Q: The target is the putative thiamine biosynthesis protein HI_0357 from Haemophilus influenzae: MKTIIRYFSFVMGLMLTLPSFAKEKISIMLDWYVNPDHAAIIVAQQKGFFEKNNLEVEIIEPADPALPPKLAAAEKVDLAVSYQPQLYQQVAEGLPLVRVGSLISNPLNSVVVLKKSNLKSLADLKGKKVGYSVSGFEDGLLDTMLHSIGLSNKDVELVNVNWSLSPSLLTGQVDAVIGAFRNFELNQLALEKQEGIAFFPEQYGVPAYDELILVANKNSVTDKKTSAFLTALEQATSYLQAHPNEAWQAFVSYKPNELNTPLNQLAWKDTLPFLANKPRQLDAKRYQQMAEFMQQKGLIPKALALKEYAVEIE

The starting design is a 65-residue minibinder: MTPEEALESAKKIVEEGKYTYDTQIYMIRAQIKRIDKAGDKYPELRKEAVRVLERVRRKLAKSLQ

Backbone model:
């Protein structure tokens, strides 16, 4: 009787002492509506990589692309998707932000024209209307590209098209747009039976940069929760690169009526080469080079030290 | 452009049918963003614009079957 009771108590004690893994909750606000640029996050959700890393993730679409880093700085969300060039501006303005990882480790931004316009070089933009949406950065990006060929923004007419990038080209409201993503707007034009021609900033004097980054509040970011999130993204990215058709099905299953579209299907193929395969990796030289470039262009007042805006989470 | 004009533009995009459903969705999303720039003052206009968007999404989904 006593030996059986001790064995039963020991087994009950072992069952009661088994680790109870309460999932860590984390919120992430995206920069836009869900699209293939967010593939790592959505695949991590749909294939269970967040759950495997003991995370419960709330994925939030923003009302405005300018809001997510502000909400992360205000601790209204744990993580935000943002852009490497804007990080320097926001930290220089005193927002308590830190870059913790990347989703897209290459530029996607471009100047796009319609092929039928016969604008075959960046120099042909002289005297033309160029649409933009993000004041400060997109017009600064365009100005840098134009300077590389002996022109400037003074040689073009800037028009705020307020996120209507491809439509403003299709209607003839503008002759070119800056802020078009090479994996999206070209495919959107192709679906309208129009060929776009893209001019890439990194070929016209702009240092290479990460188009989509992850930012957090510098003072409240936790290494353990953030590391688990980044590990899940790495696992999801490895999966999707190895199994792109299966990963596409997982991606669209998140919101089938919204995501299963010809545009997203075309963009899926074009997006995979640009994904950050090691989301946590921090290329210190590239980040410092972009900071120096932005200071030289007057886009920030000083090139901040790396530790003021970035951390490599282990 | 006013929030009322943005909603009317979203409806006109669908009525004219000039572009593919993918492009119509993109254009209607831009109109919804214009309503959102006015803040939370126009919730009924926003709801109606979202209904227009969802109608086009359903048409696209049906066209792929």
């Amino acid at each position: 009787m006593k030996t059986i009771i001790r064995y039963f108590s020991f087994v009950m004690g072992l069952m009661l002492t088994l680790p109870s893994f309460a999932k860590e909750k984390i919120s992430i606000m995206l920069d836009w509506y869900v699209n293939p640029d967010h593939a790592a996050i959505i695949v991590a959700q749909q294939k269970g990589f967040f759950e495997k890393n003991n995370l419960e993730v709330e994925i939030i679409e923003p009302a405005d692309p300018a809001l997510p880093p502000k909400l992360a700085a205000a601790e209204k969300v744990d993580l935000a998707v943002s852009y490497q060039p804007q990080l320097y501006q926001q930290v220089a303005e005193g927002l308590p932000l830190v870059r913790v990882g990347s989703l897209i480790s290459n530029p996607l931004n471009s100047v796009v024209v319609l092929k039928k316009s016969n604008l075959k070089s960046l120099a042909d933009l002289k005297g033309k209307k160029v649409g933009y949406s993000v004041s400060g950065f997109e017009d600064g990006l365009l100005d840098t590209m134009l300077h590389s060929i002996g022109l400037s923004n003074k040689d073009v007419e800037l028009v705020n098209v307020n996120w209507s990038l491809s439509p403003s080209l299709l209607t003839g409201q503008v002759d070119a747009v800056i802020g078009a993503f090479r994996n999206f707007e070209l495919n959107q034009l192709a679906l309208e039976k129009q060929e776009g021609i893209a001019f890439f900033p990194e070929q016209y004097g702009v240092p290479a940069y990460d188009e989509l980054i992850l930012v957090a509040n510098k003072n409240s970011v936790t290494d353990k929760k953030t590391s688990a999130f980044l590990t899940a993204l790495e696992q999801a990215t490895s999966y999707l690169q190895a199994h792109p058709n299966e990963a596409w099905q997982a991606f669209v299953s998140y919101k089938p009526n919204e995501l299963n579209t010809p545009l997203n299907q075309l963009a899926w193929k074009d997006t995979l080469p640009f994904l950050a395969n090691k989301p946590r990796q921090l290329d210190a030289k590239r980040y410092q080079q972009m900071a120096e470039f932005m200071q030289q262009k007057g886009l920030i007042p000083k090139a901040l030290a790396l530790k003021e805006y970035a951390v490599e989470i282990e | 452009m006013t929030p009322e004009e943005a909603l009317e533009s979203a409806k006109k995009i669908v009525e004219e049918g000039k572009y593919t459903y993918d492009t119509q969705i993109y254009m209607i999303r831009a109109q919804i963003k214009r309503i959102d720039k006015a803040g939370d003052k126009y919730p009924e206009l926003r709801k109606e614009a979202v209904r227009v968007l969802e109608r086009v999404r359903r048409k696209l989904a049906k066209s792929l079957q």

Where do they meet?

A: Every structure and binding outcome here is computed, not measured. The binder's Tyr19 and Thr20, in a loop, and Thr23, on helix 2, gather around target Glu192. Helix 2 also lies against target Leu191, Leu263, Pro167, Trp32 and Tyr33, while helix 3 meets target Glu258, Thr261 and Pro262.

Q: Taking that as the working design, is binding tighter or looser after Tyr19 to Trp, Asp22 to Asn and Tyr26 to Lys?

A: Far looser, by prediction. Originally, binder Tyr19 rests on target Leu170 and Glu192, Asp22 hydrogen-bonds to the backbone of target Leu263, and Tyr26 bonds to target Glu185. The variant cannot be placed reliably, and no single mutation can be blamed.

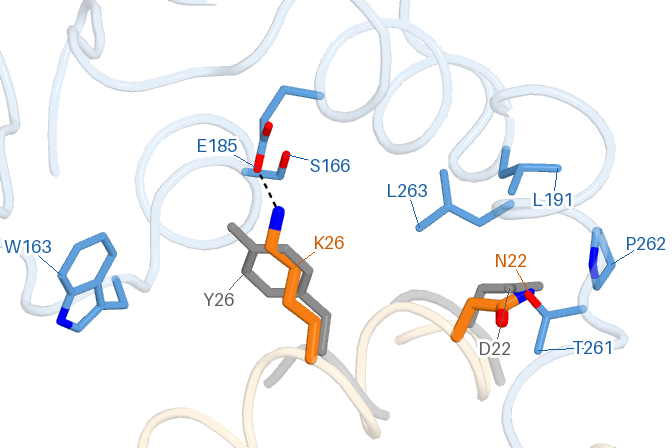
Tyr26 to Lys and Asp22 to Asn near target Glu185 and Leu263, with old side chains gray, new ones orange and target residues blue. In every panel, a dashed line is a polar contact in that particular model; the discussion ignores those that don't recur across predictions.

Q: Is combining Tyr26 to Pro, Lys37 to Gly and Leu64 to Val harmful or helpful?

A: Neither, the predictions suggest, so the working design stays. Binder Pro26 still touches target Pro167 but cannot bond to Glu185, Gly37 gives up only a glancing contact, and Val64 meets target Asn260 and Pro262. Proline and glycine usually destabilise helices, but new contacts elsewhere, including binder Ala61 against target Asn257, may compensate.

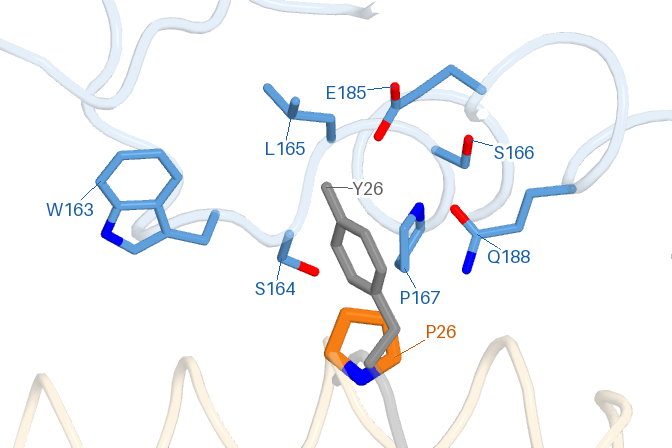
Tyr26 to Pro, with target Pro167, Glu185 and Gln188.

Q: Summarise the binding consequence of Leu64 to Gln alone.

A: Predicted binding is essentially unaltered, and the mutation is not kept. Near the end of helix 3, leucine's contact with target Pro262 gives way to a hydrogen bond with the backbone of target Asn260, apparently an even trade.

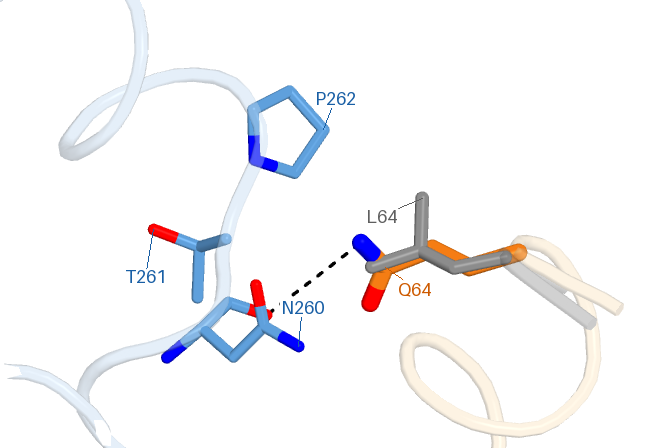
Leu64 to Gln, beside target Asn260, Thr261 and Pro262.

Q: Characterise the effect of Glu15 to Lys, Tyr26 to Phe and Arg57 to Gln.

A: Neutral: modelled binding is about the same, and none is carried forward. Binder position 15 makes no lasting contact either way. Phe26 lacks the hydroxyl that bonded to target Glu185 and leans on target Leu263 instead, while Gln57 loses arginine's salt bridge to target Glu258. Neither polar link seems indispensable here.

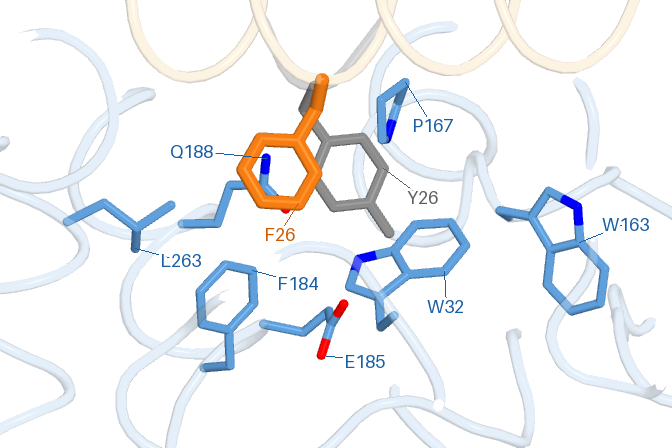
Tyr26 to Phe, among target Pro167, Glu185, Gln188 and Leu263.

Q: Does Leu64 to Glu reduce the binder's hold?

A: Yes, the predicted hold is reduced, so leucine stays against target Pro262. No dependable bound arrangement emerges for the variant. Since the similarly sized glutamine is tolerated, the negative charge is the likely problem, perhaps because this stretch of the target includes the acidic Glu258.

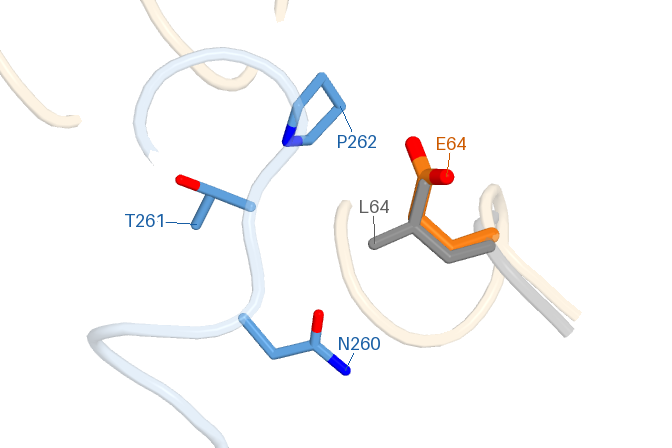
Leu64 to Glu, beside target Asn260, Thr261 and Pro262.

Q: Tighter or looser binding after Thr23 to Lys?

A: Much looser, as computed, and threonine stays. It nestles against target Glu192 and hydrogen-bonds to it. Lysine might seem a natural partner for glutamate, yet the variant finds no convincing placement. The spot probably needs a short side chain more than an opposite charge.

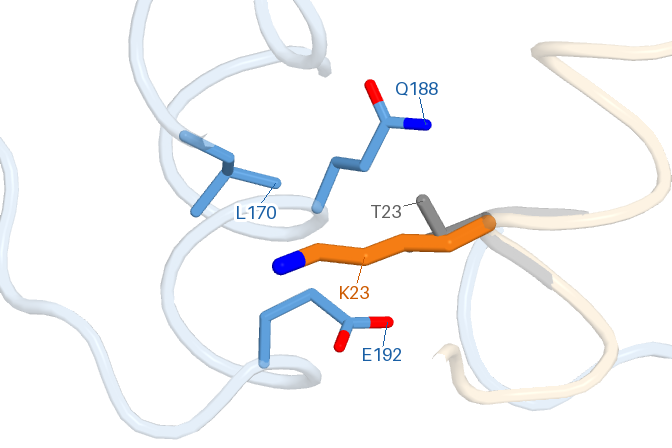
Thr23 to Lys, laid onto the earlier design's pose, with target Leu170, Gln188 and Glu192.

Q: Is Tyr26 to Pro with Ile32 to Met harmful or helpful?

A: Harmful, in the prediction, so both are dropped. Binder Tyr26 normally lies against target Pro167 and Gln188, while Ile32 only grazes target Tyr33. The variant's contacts are too uncertain to explain the loss. Proline is tolerated in the earlier combination, so methionine or the different background may be responsible.

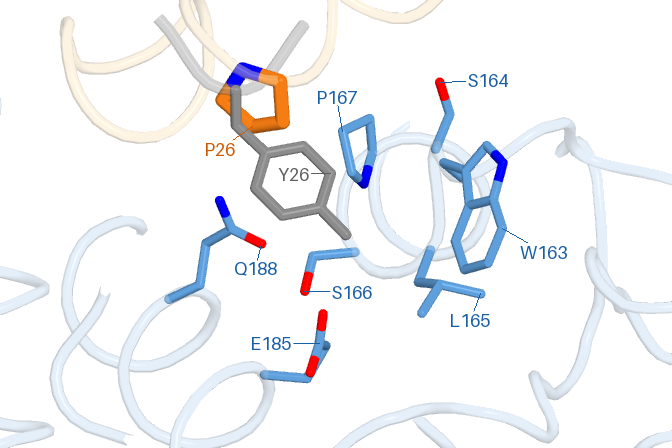
Tyr26 to Pro, near target Trp163, Pro167 and Gln188.

Q: Summarise the consequence of Asp22 to Tyr with Arg57 to Met.

A: Greatly reduced binding is expected, and neither is kept. The original side chains bond to the backbone of target Leu263 and pair with target Glu258, respectively, while the variant has no trustworthy fit. An earlier variant tolerates losing that salt bridge, which casts suspicion on the bulky tyrosine without isolating it.

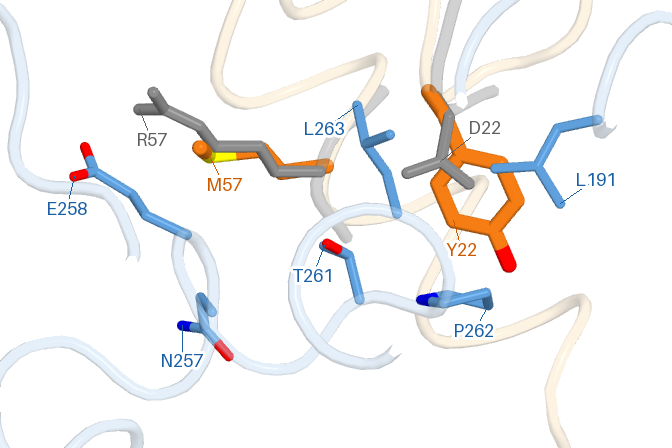
Asp22 to Tyr and Arg57 to Met, with target Leu191, Glu258 and Leu263.

Q: Characterise the effect of Tyr19 to Phe.

A: Favourable: predicted binding improves, and this becomes the working design. The loop's ring keeps its contacts with target Leu170 and Glu192 and adds Thr171, so shedding the hydroxyl may let it settle more snugly. Binder Tyr26 also reaches target Trp163, although binder Asp22 and Arg34 lose hydrogen bonds.

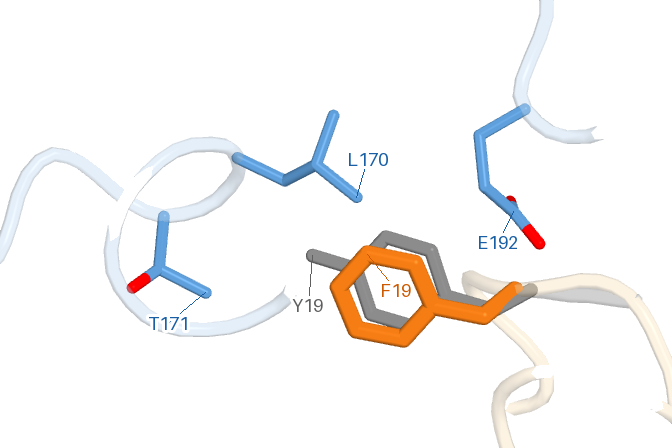
Tyr19 to Phe, against target Leu170, Thr171 and Glu192.

Q: Does Arg29 to Lys with Arg57 to Gln reduce the hold?

A: No, the modelled hold becomes firmer, and both join the working design. Binder Lys29 preserves arginine's contacts with target Tyr33 and its salt bridge to Glu258, whereas Gln57 merely brushes that glutamate. Binder Asp22 regains its bond to target Leu263, and binder Asp36 meets target Ala63. The benefit may lie in this adjusted seating, but neither mutation can be credited alone.

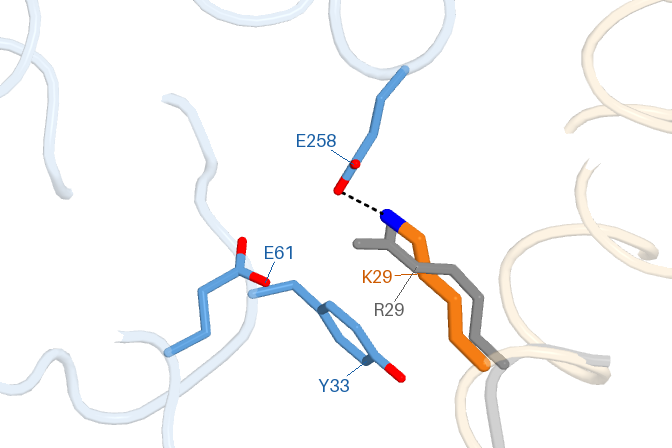
Arg29 to Lys, with target Tyr33, Glu61 and Glu258.

Q: Tighter or looser after Phe19 to Tyr, Met27 to Ile and Asp36 to Ser?

A: Tighter, by prediction, and all three are carried forward. The restored Tyr19 loses touch with target Leu170, and Ile27 takes methionine's place on target Pro167. Ser36 bonds to the backbone of target Ala63 and sits against Asp64, while binder Tyr26 gains bonds to target Glu185 and the Leu165 backbone. Removing a negative charge beside target Asp64 plausibly helps, though no variant isolates it.

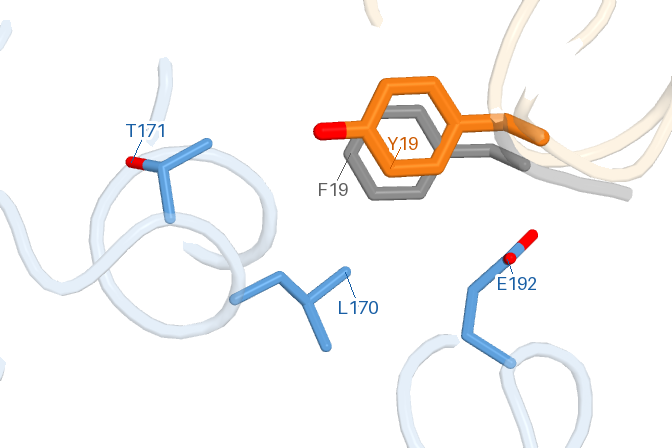
Phe19 to Tyr, near target Leu170, Thr171 and Glu192.

Q: Are Asp22 to Tyr, Lys37 to Tyr and Ala61 to Gln together harmful or helpful?

A: Harmful, as modelled, so the working design is unchanged. Binder Tyr37 adds contact with target Ala66, and Gln61 bonds to the backbone of target Asn257. However, Tyr22 forfeits the bond to target Leu263, and binder Tyr26 loses its bonds to the backbone of target Trp163 and Leu165. Those losses may outweigh the additions.

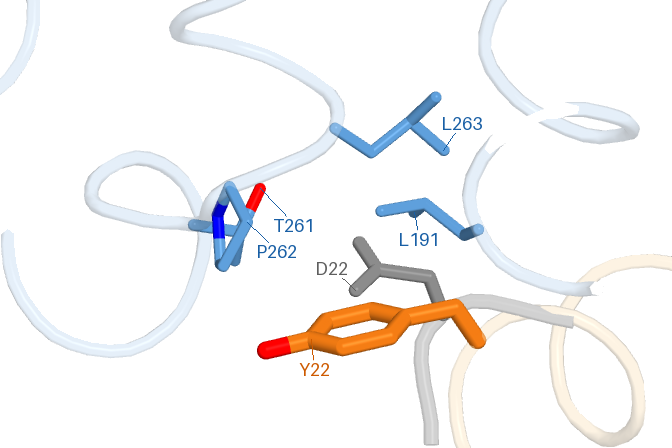
Asp22 to Tyr, with target Leu191, Thr261, Pro262 and Leu263.

Q: Summarise the consequence of Thr20 to Tyr.

A: Sharply reduced binding is predicted, so threonine remains. The loop's backbone still bonds to target Glu192, but the side-chain hydrogen bond disappears, and binder Tyr26 and Arg46 lose bonds farther away. The ring's new contact with target Leu191 seems a poor substitute for a small, well-placed hydroxyl.

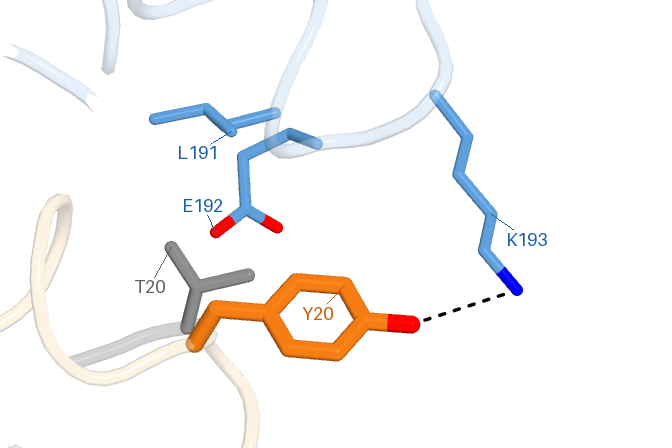
Thr20 to Tyr, beside target Leu191, Glu192 and Lys193.

Q: Characterise the effect of Asp22 to Asn by itself.

A: Unfavourable: computed binding suffers, and aspartate stays. Asparagine still touches target Leu191 and bonds to the Leu263 backbone, but no longer fits closely against target Pro262 and Leu263. Binder Tyr26 also loses its bond to target Leu165. With size nearly unchanged, aspartate's charge or bonding geometry probably matters.

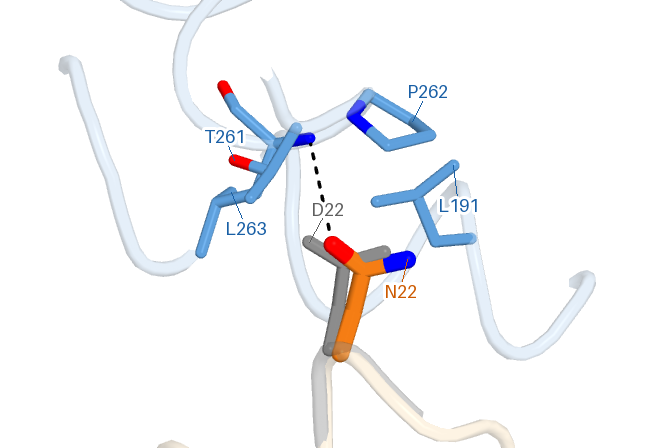
Asp22 to Asn, with target Leu191, Pro262 and Leu263.

Q: Does Lys29 to Trp with Ser36 to Arg reduce the hold?

A: Yes, the expected hold is greatly reduced, and both are discarded. Binder Lys29 lies on target Tyr33, and Ser36 fits against target Ala63 and Asp64. Larger replacements could crowd those spots, but without a credible bound structure that remains a guess.

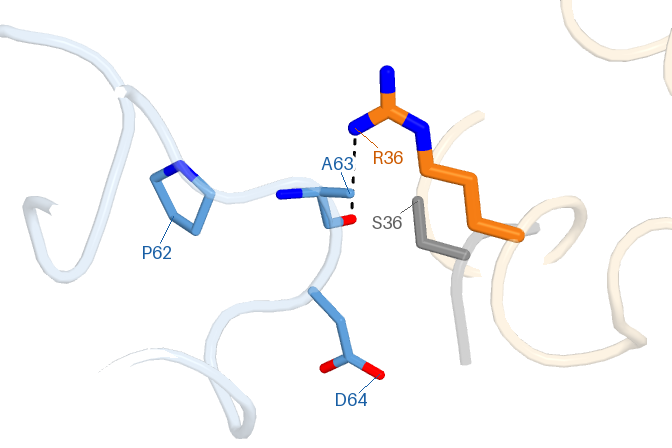
Ser36 to Arg, beside target Pro62, Ala63 and Asp64.

Q: Which design comes out best overall?

A: The one carrying Met27 to Ile, Arg29 to Lys, Asp36 to Ser and Arg57 to Gln. It is predicted to bind far better than the start, with a confidently modelled interface: MTPEEALESAKKIVEEGKYTYDTQIYIIKAQIKRISKAGDKYPELRKEAVRVLERVQRKLAKSLQ

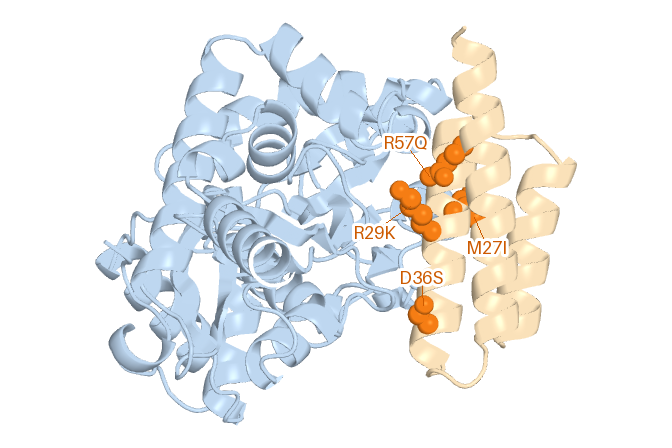
The whole final complex, with the target pale blue, the binder pale orange and side chains that differ from the start as orange spheres.

Q: What does this target want from a binder?

A: The predictions favour small hydroxyl-bearing side chains, binder Thr20 and Thr23, around target Glu192, and Asp22 against target Leu263. Binder position 19 suits an aromatic ring: phenylalanine wins the direct comparison, although the best design has tyrosine.

Along helix 2, binder Tyr26 and the hydrophobic Ile27 cover target Pro167, with Tyr26 adding hydrogen bonds, though it is replaceable in some combinations. Binder Lys33 lies against target Trp32 and Trp163, and Arg34 bonds to target Ser164. Lys29 on target Tyr33, a small neutral Ser36 by target Asp64 and Gln57 by target Glu258 are favoured as parts of combinations. On helix 3, Leu60 and Leu64 cover target Pro262, with some latitude for uncharged replacements at 64.

The predictions argue against tyrosine at binder position 20, lysine at 23, glutamate at 64 and even the conservative asparagine at 22. Combinations that put tyrosine at 22, or bulky residues at both 29 and 36, are also best avoided.